Scientist: The target is a bacterial VWFA domain-containing protein.

Target sequence: MAKKASKNKENNTTPNPEIPEMKVAVGEGMRRLPVYLLLDTSGSMAGAPIEAVRRGLELFKQEGEQDTEMKETIHVGIITFGGEADFITRSLIPFDDFEPPALSANGQTPLGQAFWLLIESLDKDVKAPIKGKEKGDYKPLIFVLTDGQPTDEWQEPREEILKREKKKVINIITVGCGPYINQENLKDIAIGPTFNMGSDDASFRKFFQWVTQTAMTVTKSVTQPGGGEKPTTISPPPEGIQYIP

Starting binder: MSDEEEFLELVQLAMEWALELAFMDDDDFTDEDLEEAKSLFKEMYSAKDPEEMDEVVEKLEELVRKVRNGN

Predicted structure:
Amino acid sequence: MAKKASKNKENNTTPNPEIPEMKVAVGEGMRRLPVYLLLDTSGSMAGAPIEAVRRGLELFKQEGEQDTEMKETIHVGIITFGGEADFITRSLIPFDDFEPPALSANGQTPLGQAFWLLIESLDKDVKAPIKGKEKGDYKPLIFVLTDGQPTDEWQEPREEILKREKKKVINIITVGCGPYINQENLKDIAIGPTFNMGSDDASFRKFFQWVTQTAMTVTKSVTQPGGGEKPTTISPPPEGIQYIP
Amino acid sequence: MSDEEEFLELVQLAMEWALELAFMDDDDFTDEDLEEAKSLFKEMYSAKDPEEMDEVVEKLEELVRKVRNGN
């Protein structure tokens, strides 16, 4: 009879050193902006949709490479969920190290598994503030793209994300795509503001352009604290991406 | 401008203020301001017409300015 032996994973989780590098005093606040993309790769994405997602990731890389602040500030995490959930980047990686992955669409829609991978990464890869000393990473910007039919238990990990974002969850943007989205179902799984779009190539292109522009805008806002009168943090959604009230 | 067009413009403006508020550091908020932010995000999600959304926009802008100026 096989016994459940828990293997402790403590051996690689030492606390960060308390003392930052001395030259960082000039780069004090050289804080990272984590950007997570949670991308539905289930079977309903097969064909043109998954290819459009792949091209969209290439666009994200190409446009971001041309923005010096984005390159220096953004750290990327890519999680796919189709058949199984998969943390493609394996961690939060510098934007310069990000390579758009090959993608294929298959299987069911394990959104809950994707949320657990996100939680694990938020806990392990995002630098927490040190009380009274350092502010840690900026609040992560998270995009969820789905055609809206999770097939696993997603409510528990969703609640765990809400606990971590207890004051607000506006930084988690959910976009439903495709002809079979029930808007009430999408709102049930969504954590923050929720949008709908088509599933044609132009819609996916606009979505990834929006991701890129939002990441650039947030990066500028957090690195240049504004005393301005107008909001400066987000790009508006492009035509064809509709807010769901 | 139709009510639907006005509502969507106000939604965009509310989202801009809400995200600015969201990306401000947690340490810049009092507990009272944090609870107000949560309440405003819920109001934004449930607003159904331009009058309700305009009120949300005004409150969001006011809170951003309060947090910005209080620190």

All structures and binding effects here are model predictions, so experiments might show something different.

The first round mutates the binder from D to T at position 25, a loop residue forming salt bridges with target R31 and K135. Am I right to expect weaker binding than the parent, our best design so far?

Colleague: Yes, predicted binding is far weaker, with no reliable pose. Threonine is neutral, so losing the charge pairing may be responsible.

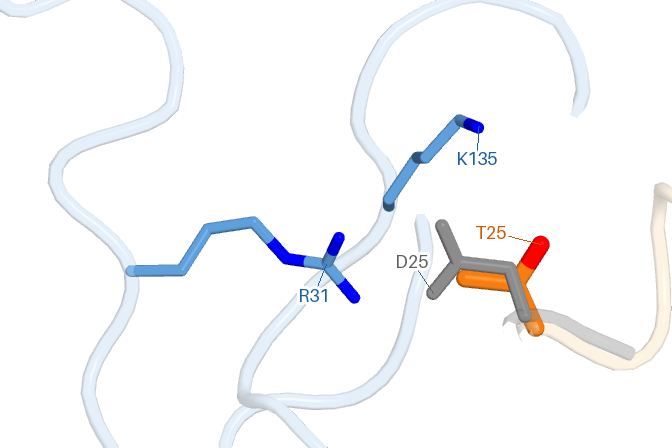
D25T laid onto the parent's pose near target R31 and K135, with the old side chain gray, the new one orange and target residues blue. Only one of the repeated predictions is pictured each time, with dashes for its possible hydrogen bonds; the discussion ignores those that don't recur across predictions.

Scientist: Next, that mutation comes with A to M at position 18, where helix 1 rests on target I170. Is the pair tolerated?

Colleague: No, predicted affinity falls sharply, again without a dependable pose. The threonine does that alone, so we learn little about methionine.

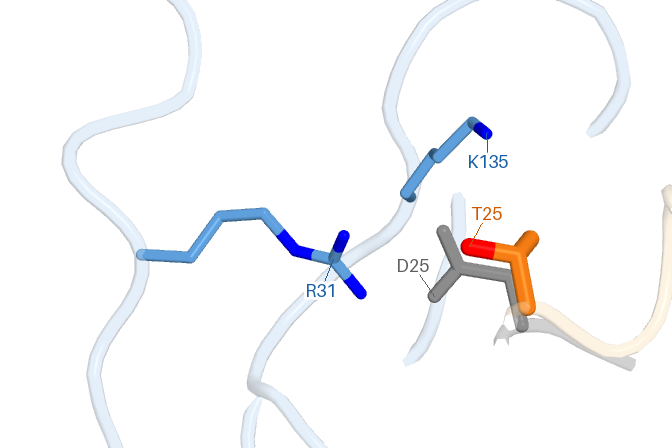
D25T laid onto the parent's pose near target R31 and K135.

Scientist: Take W to L at position 17 with M to Y at position 24. The tryptophan lies against target E229, K230 and P231, while the methionine grazes target K167. Does this outperform the parent?

Colleague: No, it is predicted to underperform. Leucine makes no lasting contact, tyrosine only brushes target P231, and the pose shifts. Losing the broad tryptophan ring may matter, but the mutations aren't separated.

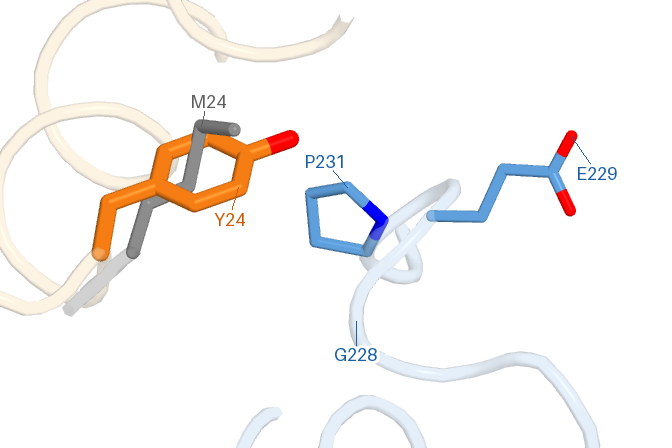
M24Y near target G228, E229 and P231.

Scientist: Should we adopt D to G at position 26, a loop residue salt-bridged to target K167?

Colleague: No, it seems to undermine predicted binding severely, leaving no trustworthy pose. Glycine removes the charge and adds flexibility, and either could hurt.

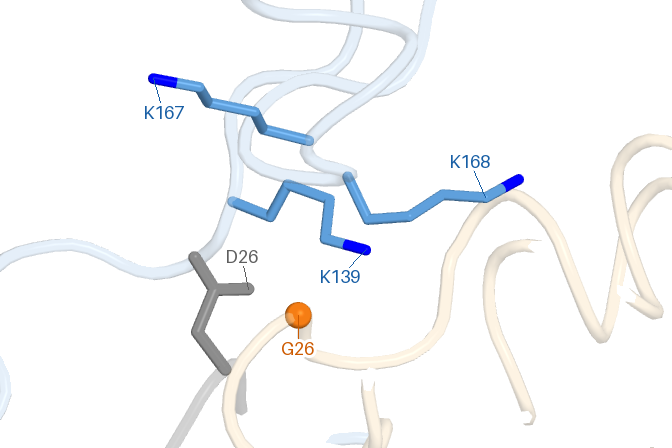
D26G near target K139, K167 and K168.

Scientist: What is F to Q at position 23 likely to do? That helix 1 ring contacts target K139, P140, L141, N171 and V218.

Colleague: It is predicted to enhance binding and becomes the parent. Glutamine lies against target Y138, K139 and V222 and hydrogen-bonds to the K139 backbone, which probably suits a polar side chain. Elsewhere, binder F7 reaches target Y243, though binder D25 loses target R31.

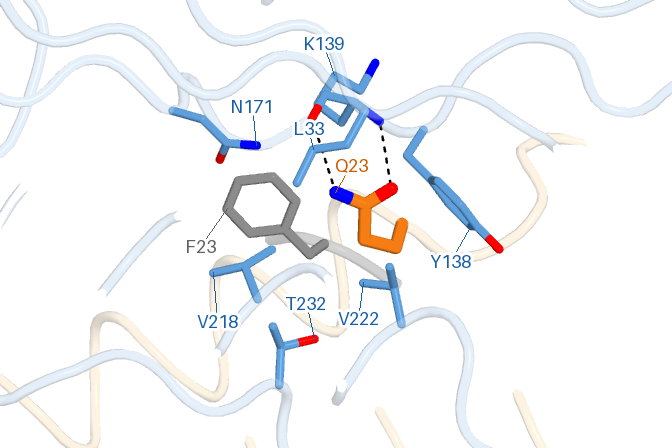
F23Q near target Y138, K139, V218 and V222.

Scientist: Tell me whether A to S at position 47, a loop residue skimming target P245, is better or worse.

Colleague: Neither; predicted binding is about equal, and the parent stays. Serine also just skims that proline, so the position appears peripheral.

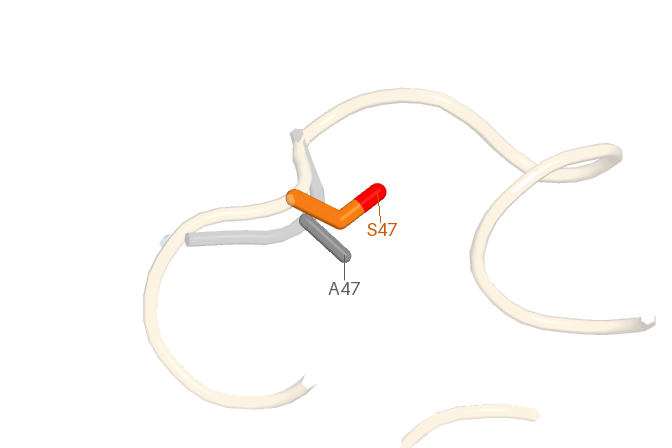
A47S, with no target residue close enough to draw.

Scientist: Position 18 now only grazes target V169. Is it true that A to I at position 18 weakens binding?

Colleague: Yes, according to the prediction. Isoleucine does settle against the valine, but binder D26 ends up near the like-charged target E165. The added bulk may nudge the binder into a less favorable position.

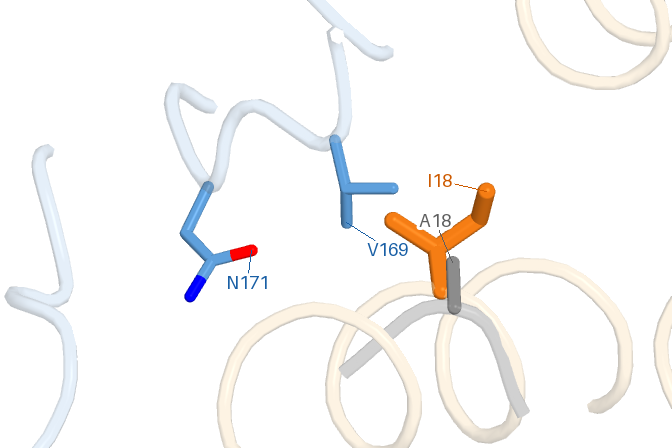
A18I near target V169 and N171.

Scientist: Is D to P at position 27 tolerated together with R to Q at position 65? The loop aspartate brushes target K131, and the helix 3 arginine forms a salt bridge with target E229.

Colleague: No, predicted affinity drops steeply and the pose is uncertain. Proline could distort the loop, and glutamine gives up the charge pair. Either might be responsible.

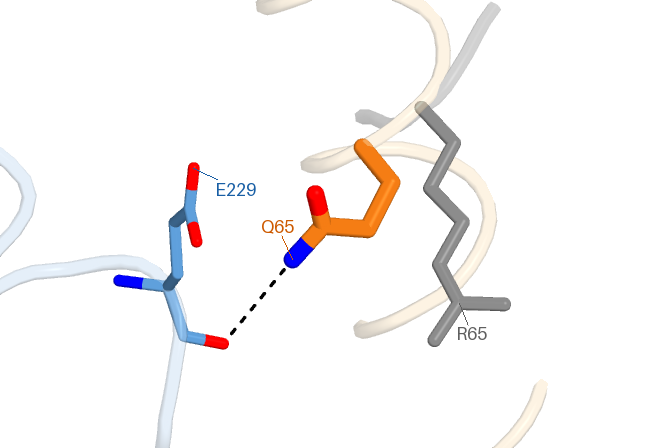
R65Q near target E229.

Scientist: Does A to W at position 18 with M to L at position 44 beat the parent? The alanine lightly touches target V169, and the helix 2 methionine grazes target P193 and Y243.

Colleague: No, it is predicted to do far worse, with no convincing pose. Crowding at 18 would fit the isoleucine result, but the leucine may contribute.

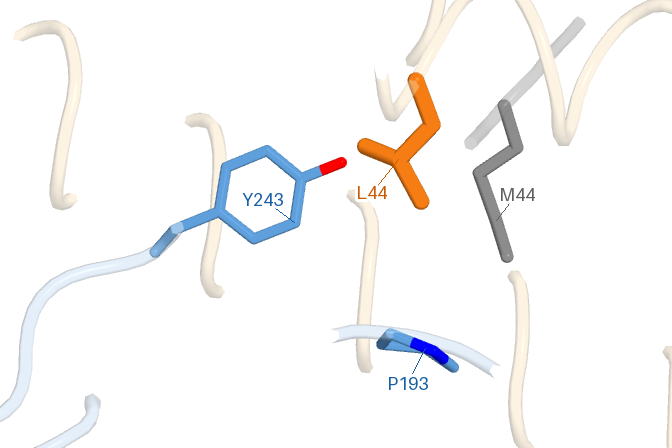
M44L near target P193 and Y243.

Scientist: Should we take L to F at position 19 with A to Y at position 22? In helix 1, the leucine contacts target N171 and T232. The alanine contacts target K139 and V169, and its backbone bonds to target K168.

Colleague: Yes, the pair boosts predicted binding and becomes the parent. Phenylalanine keeps those contacts and adds target V218. Tyrosine spreads across target K139, P140, E165, I170 and N171, hydrogen-bonding to the P140 backbone. Binder D26 also gains a salt bridge to target K139. The rings probably fill spare space, though this round can't divide the credit.

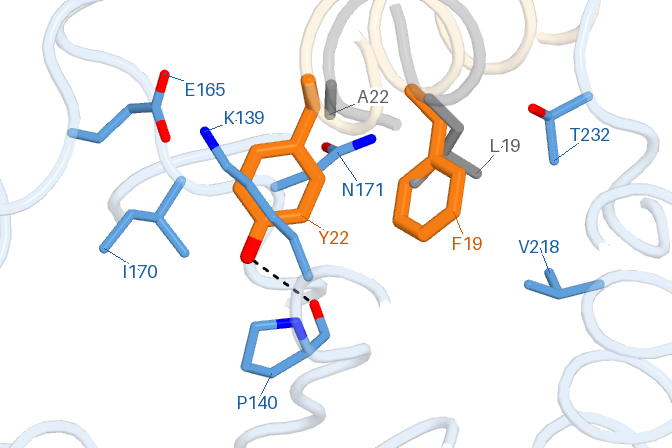
A22Y and L19F near target K139, P140, E165, I170, N171, V218 and T232.

Scientist: What would Y to M at position 22 do, given the tyrosine's broad contact and its bond to target P140?

Colleague: It diminishes predicted binding. Methionine retains only target K139 and I170, without the hydrogen bonds. That suggests the ring and its hydroxyl suit this site.

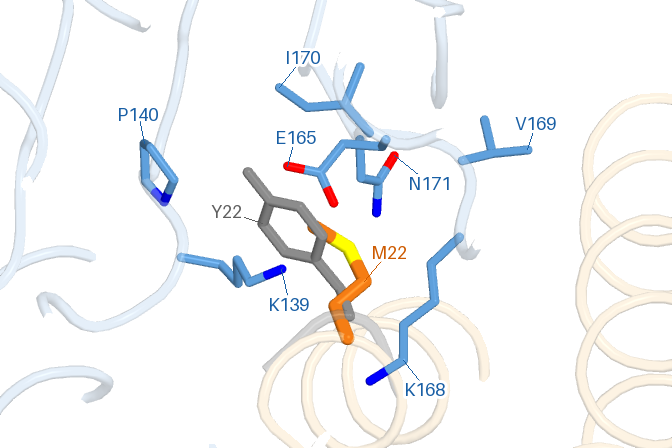
Y22M near target K139, P140, I170 and N171.

Scientist: Is E to Q at position 20 with K to D at position 42 better or worse? The glutamate touches target P231 and hydrogen-bonds to target T232, including its backbone. The helix 2 lysine has no consistent partner.

Colleague: Worse, in the prediction. Aspartate gains a salt bridge to target K168, but glutamine contacts only target G228, and binder E16 and F19 lose target T232. Losing that anchor may outweigh the new bridge, though neither mutation is isolated.

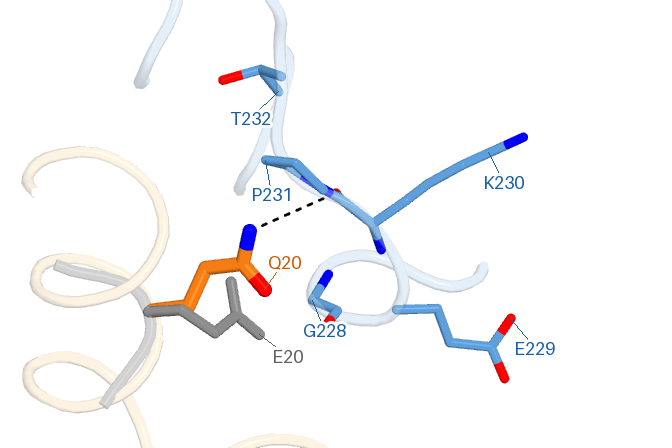
E20Q near target G228, P231 and T232.

Scientist: Am I right that L to F at position 34, where helix 2 meets target K166 and K167, weakens binding?

Colleague: No, predicted binding is comparable, so the parent stays. Phenylalanine meets the same lysines, whose hydrocarbon stems presumably accept either hydrophobic side chain.

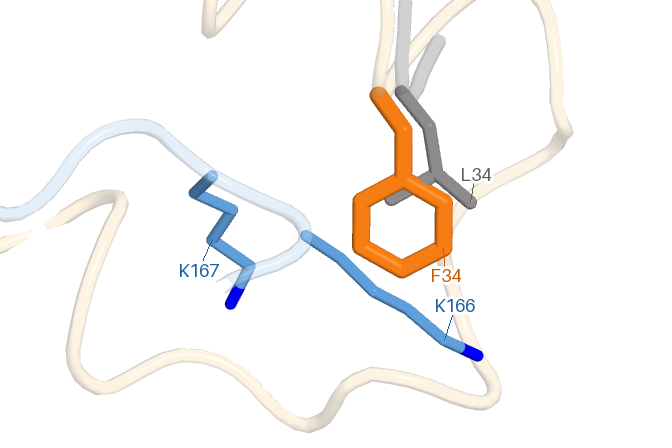
L34F near target K166 and K167.

Scientist: Is Y to R at position 45 tolerated? That helix 2 tyrosine rests on target G192 and P193.

Colleague: Yes, and predicted affinity even improves, making this the parent. Arginine hydrogen-bonds to the backbones of target K187, A190 and G192, and both it and binder F41 contact target I191. Its guanidinium suits backbone carbonyls, which apparently outweighs the like charge of nearby target R158.

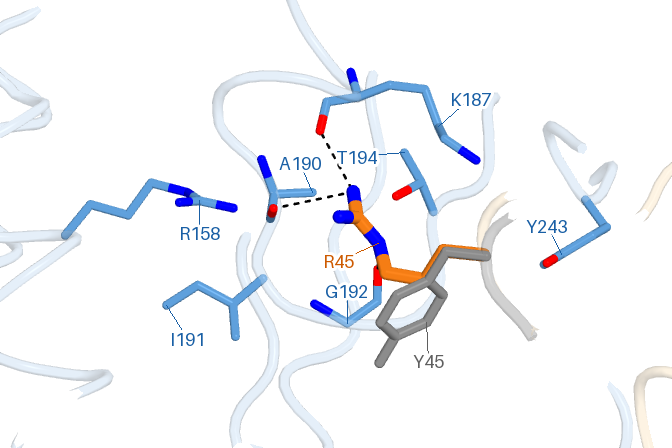
Y45R near target R158, K187, A190, I191 and G192.

Scientist: Does E to K at position 16 outperform the parent? This helix 1 glutamate runs along target P231 through I234 and bonds to the I234 backbone.

Colleague: No, they are predicted to perform alike, and we keep glutamate. Lysine covers the same stretch without that bond, so length may matter more than charge.

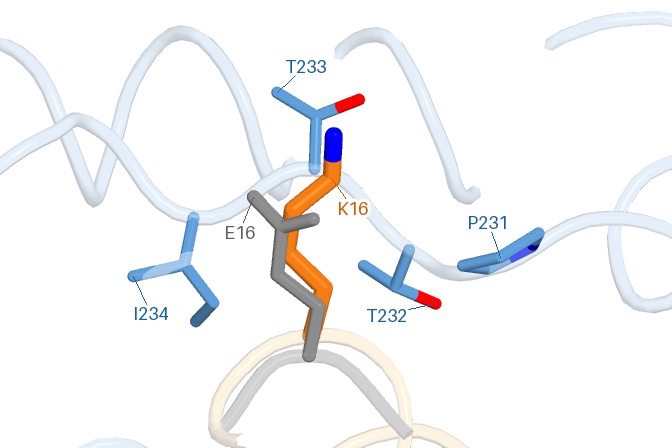
E16K near target P231, T232, T233 and I234.

Scientist: Should we adopt Q to I at position 23 with L to R at position 34? The glutamine touches target Y138 and bonds to the target K139 backbone; the leucine contacts target K166 and K167.

Colleague: No, predicted binding suffers badly and the pose shifts. Isoleucine moves to target S221, losing the hydrogen bond. Arginine bonds to the target K167 backbone but brings positive charge among lysines. Both are plausible causes.

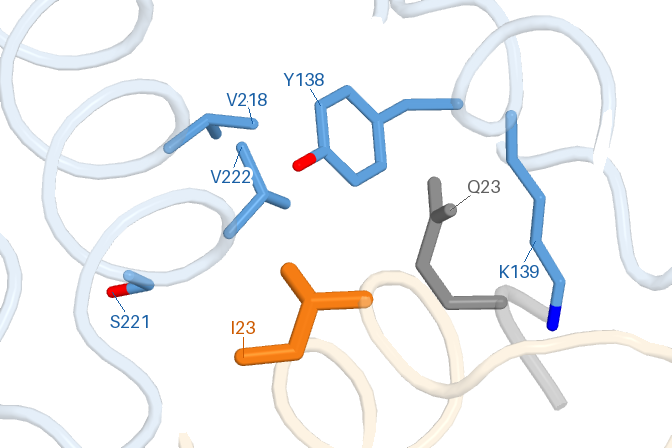
Q23I near target Y138, K139 and S221.

Scientist: What is F to H at position 7 likely to do alongside F to H at position 29? The first, in helix 1, contacts target Y243 and P245; the second, in the loop, contacts target K167.

Colleague: It greatly diminishes predicted binding. Binder H7 keeps its partners, but H29 loses its contact, and binder L21 and M24 lose their backbone bonds to target K167. The more polar rings may loosen the packing, though we can't assign the loss to one position.

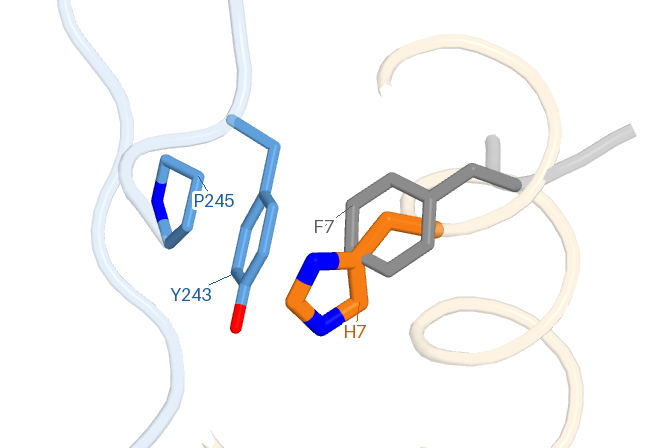
F7H near target Y243 and P245.

Scientist: Which design is best overall?

Colleague: The one carrying F to Q at position 23, L to F at 19, A to Y at 22 and Y to R at 45. It is predicted to bind far better than the start, with a confidently modelled interface.

Final binder: MSDEEEFLELVQLAMEWAFELYQMDDDDFTDEDLEEAKSLFKEMRSAKDPEEMDEVVEKLEELVRKVRNGN

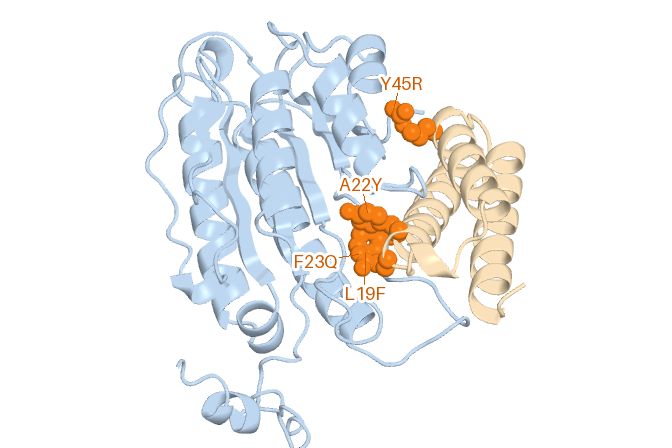
The final complex, with the target pale blue, the binder pale orange and side chains that differ from the start as orange spheres.

Scientist: So what does this target want from a binder?

Colleague: The predictions favor aromatic rings at binder positions 19 and 22, near target N171, and polar side chains that reach the target's backbone: glutamate at 20 for T232, tyrosine at 22 for P140, glutamine at 23 for K139 and arginine at 45 around A190. They favor an acidic loop facing the target's lysines, with aspartate at 26 and, at least in the starting design, 25. Keeping F7, W17, F29 and R65 looks prudent, although those, like F19 and E20, change only in pairs.

Binder positions 16, 34 and 47 accept the substitutions tried singly. The predictions discourage bulk at 18, stripping charge from the loop, and trading backbone hydrogen bonds for purely hydrophobic contact.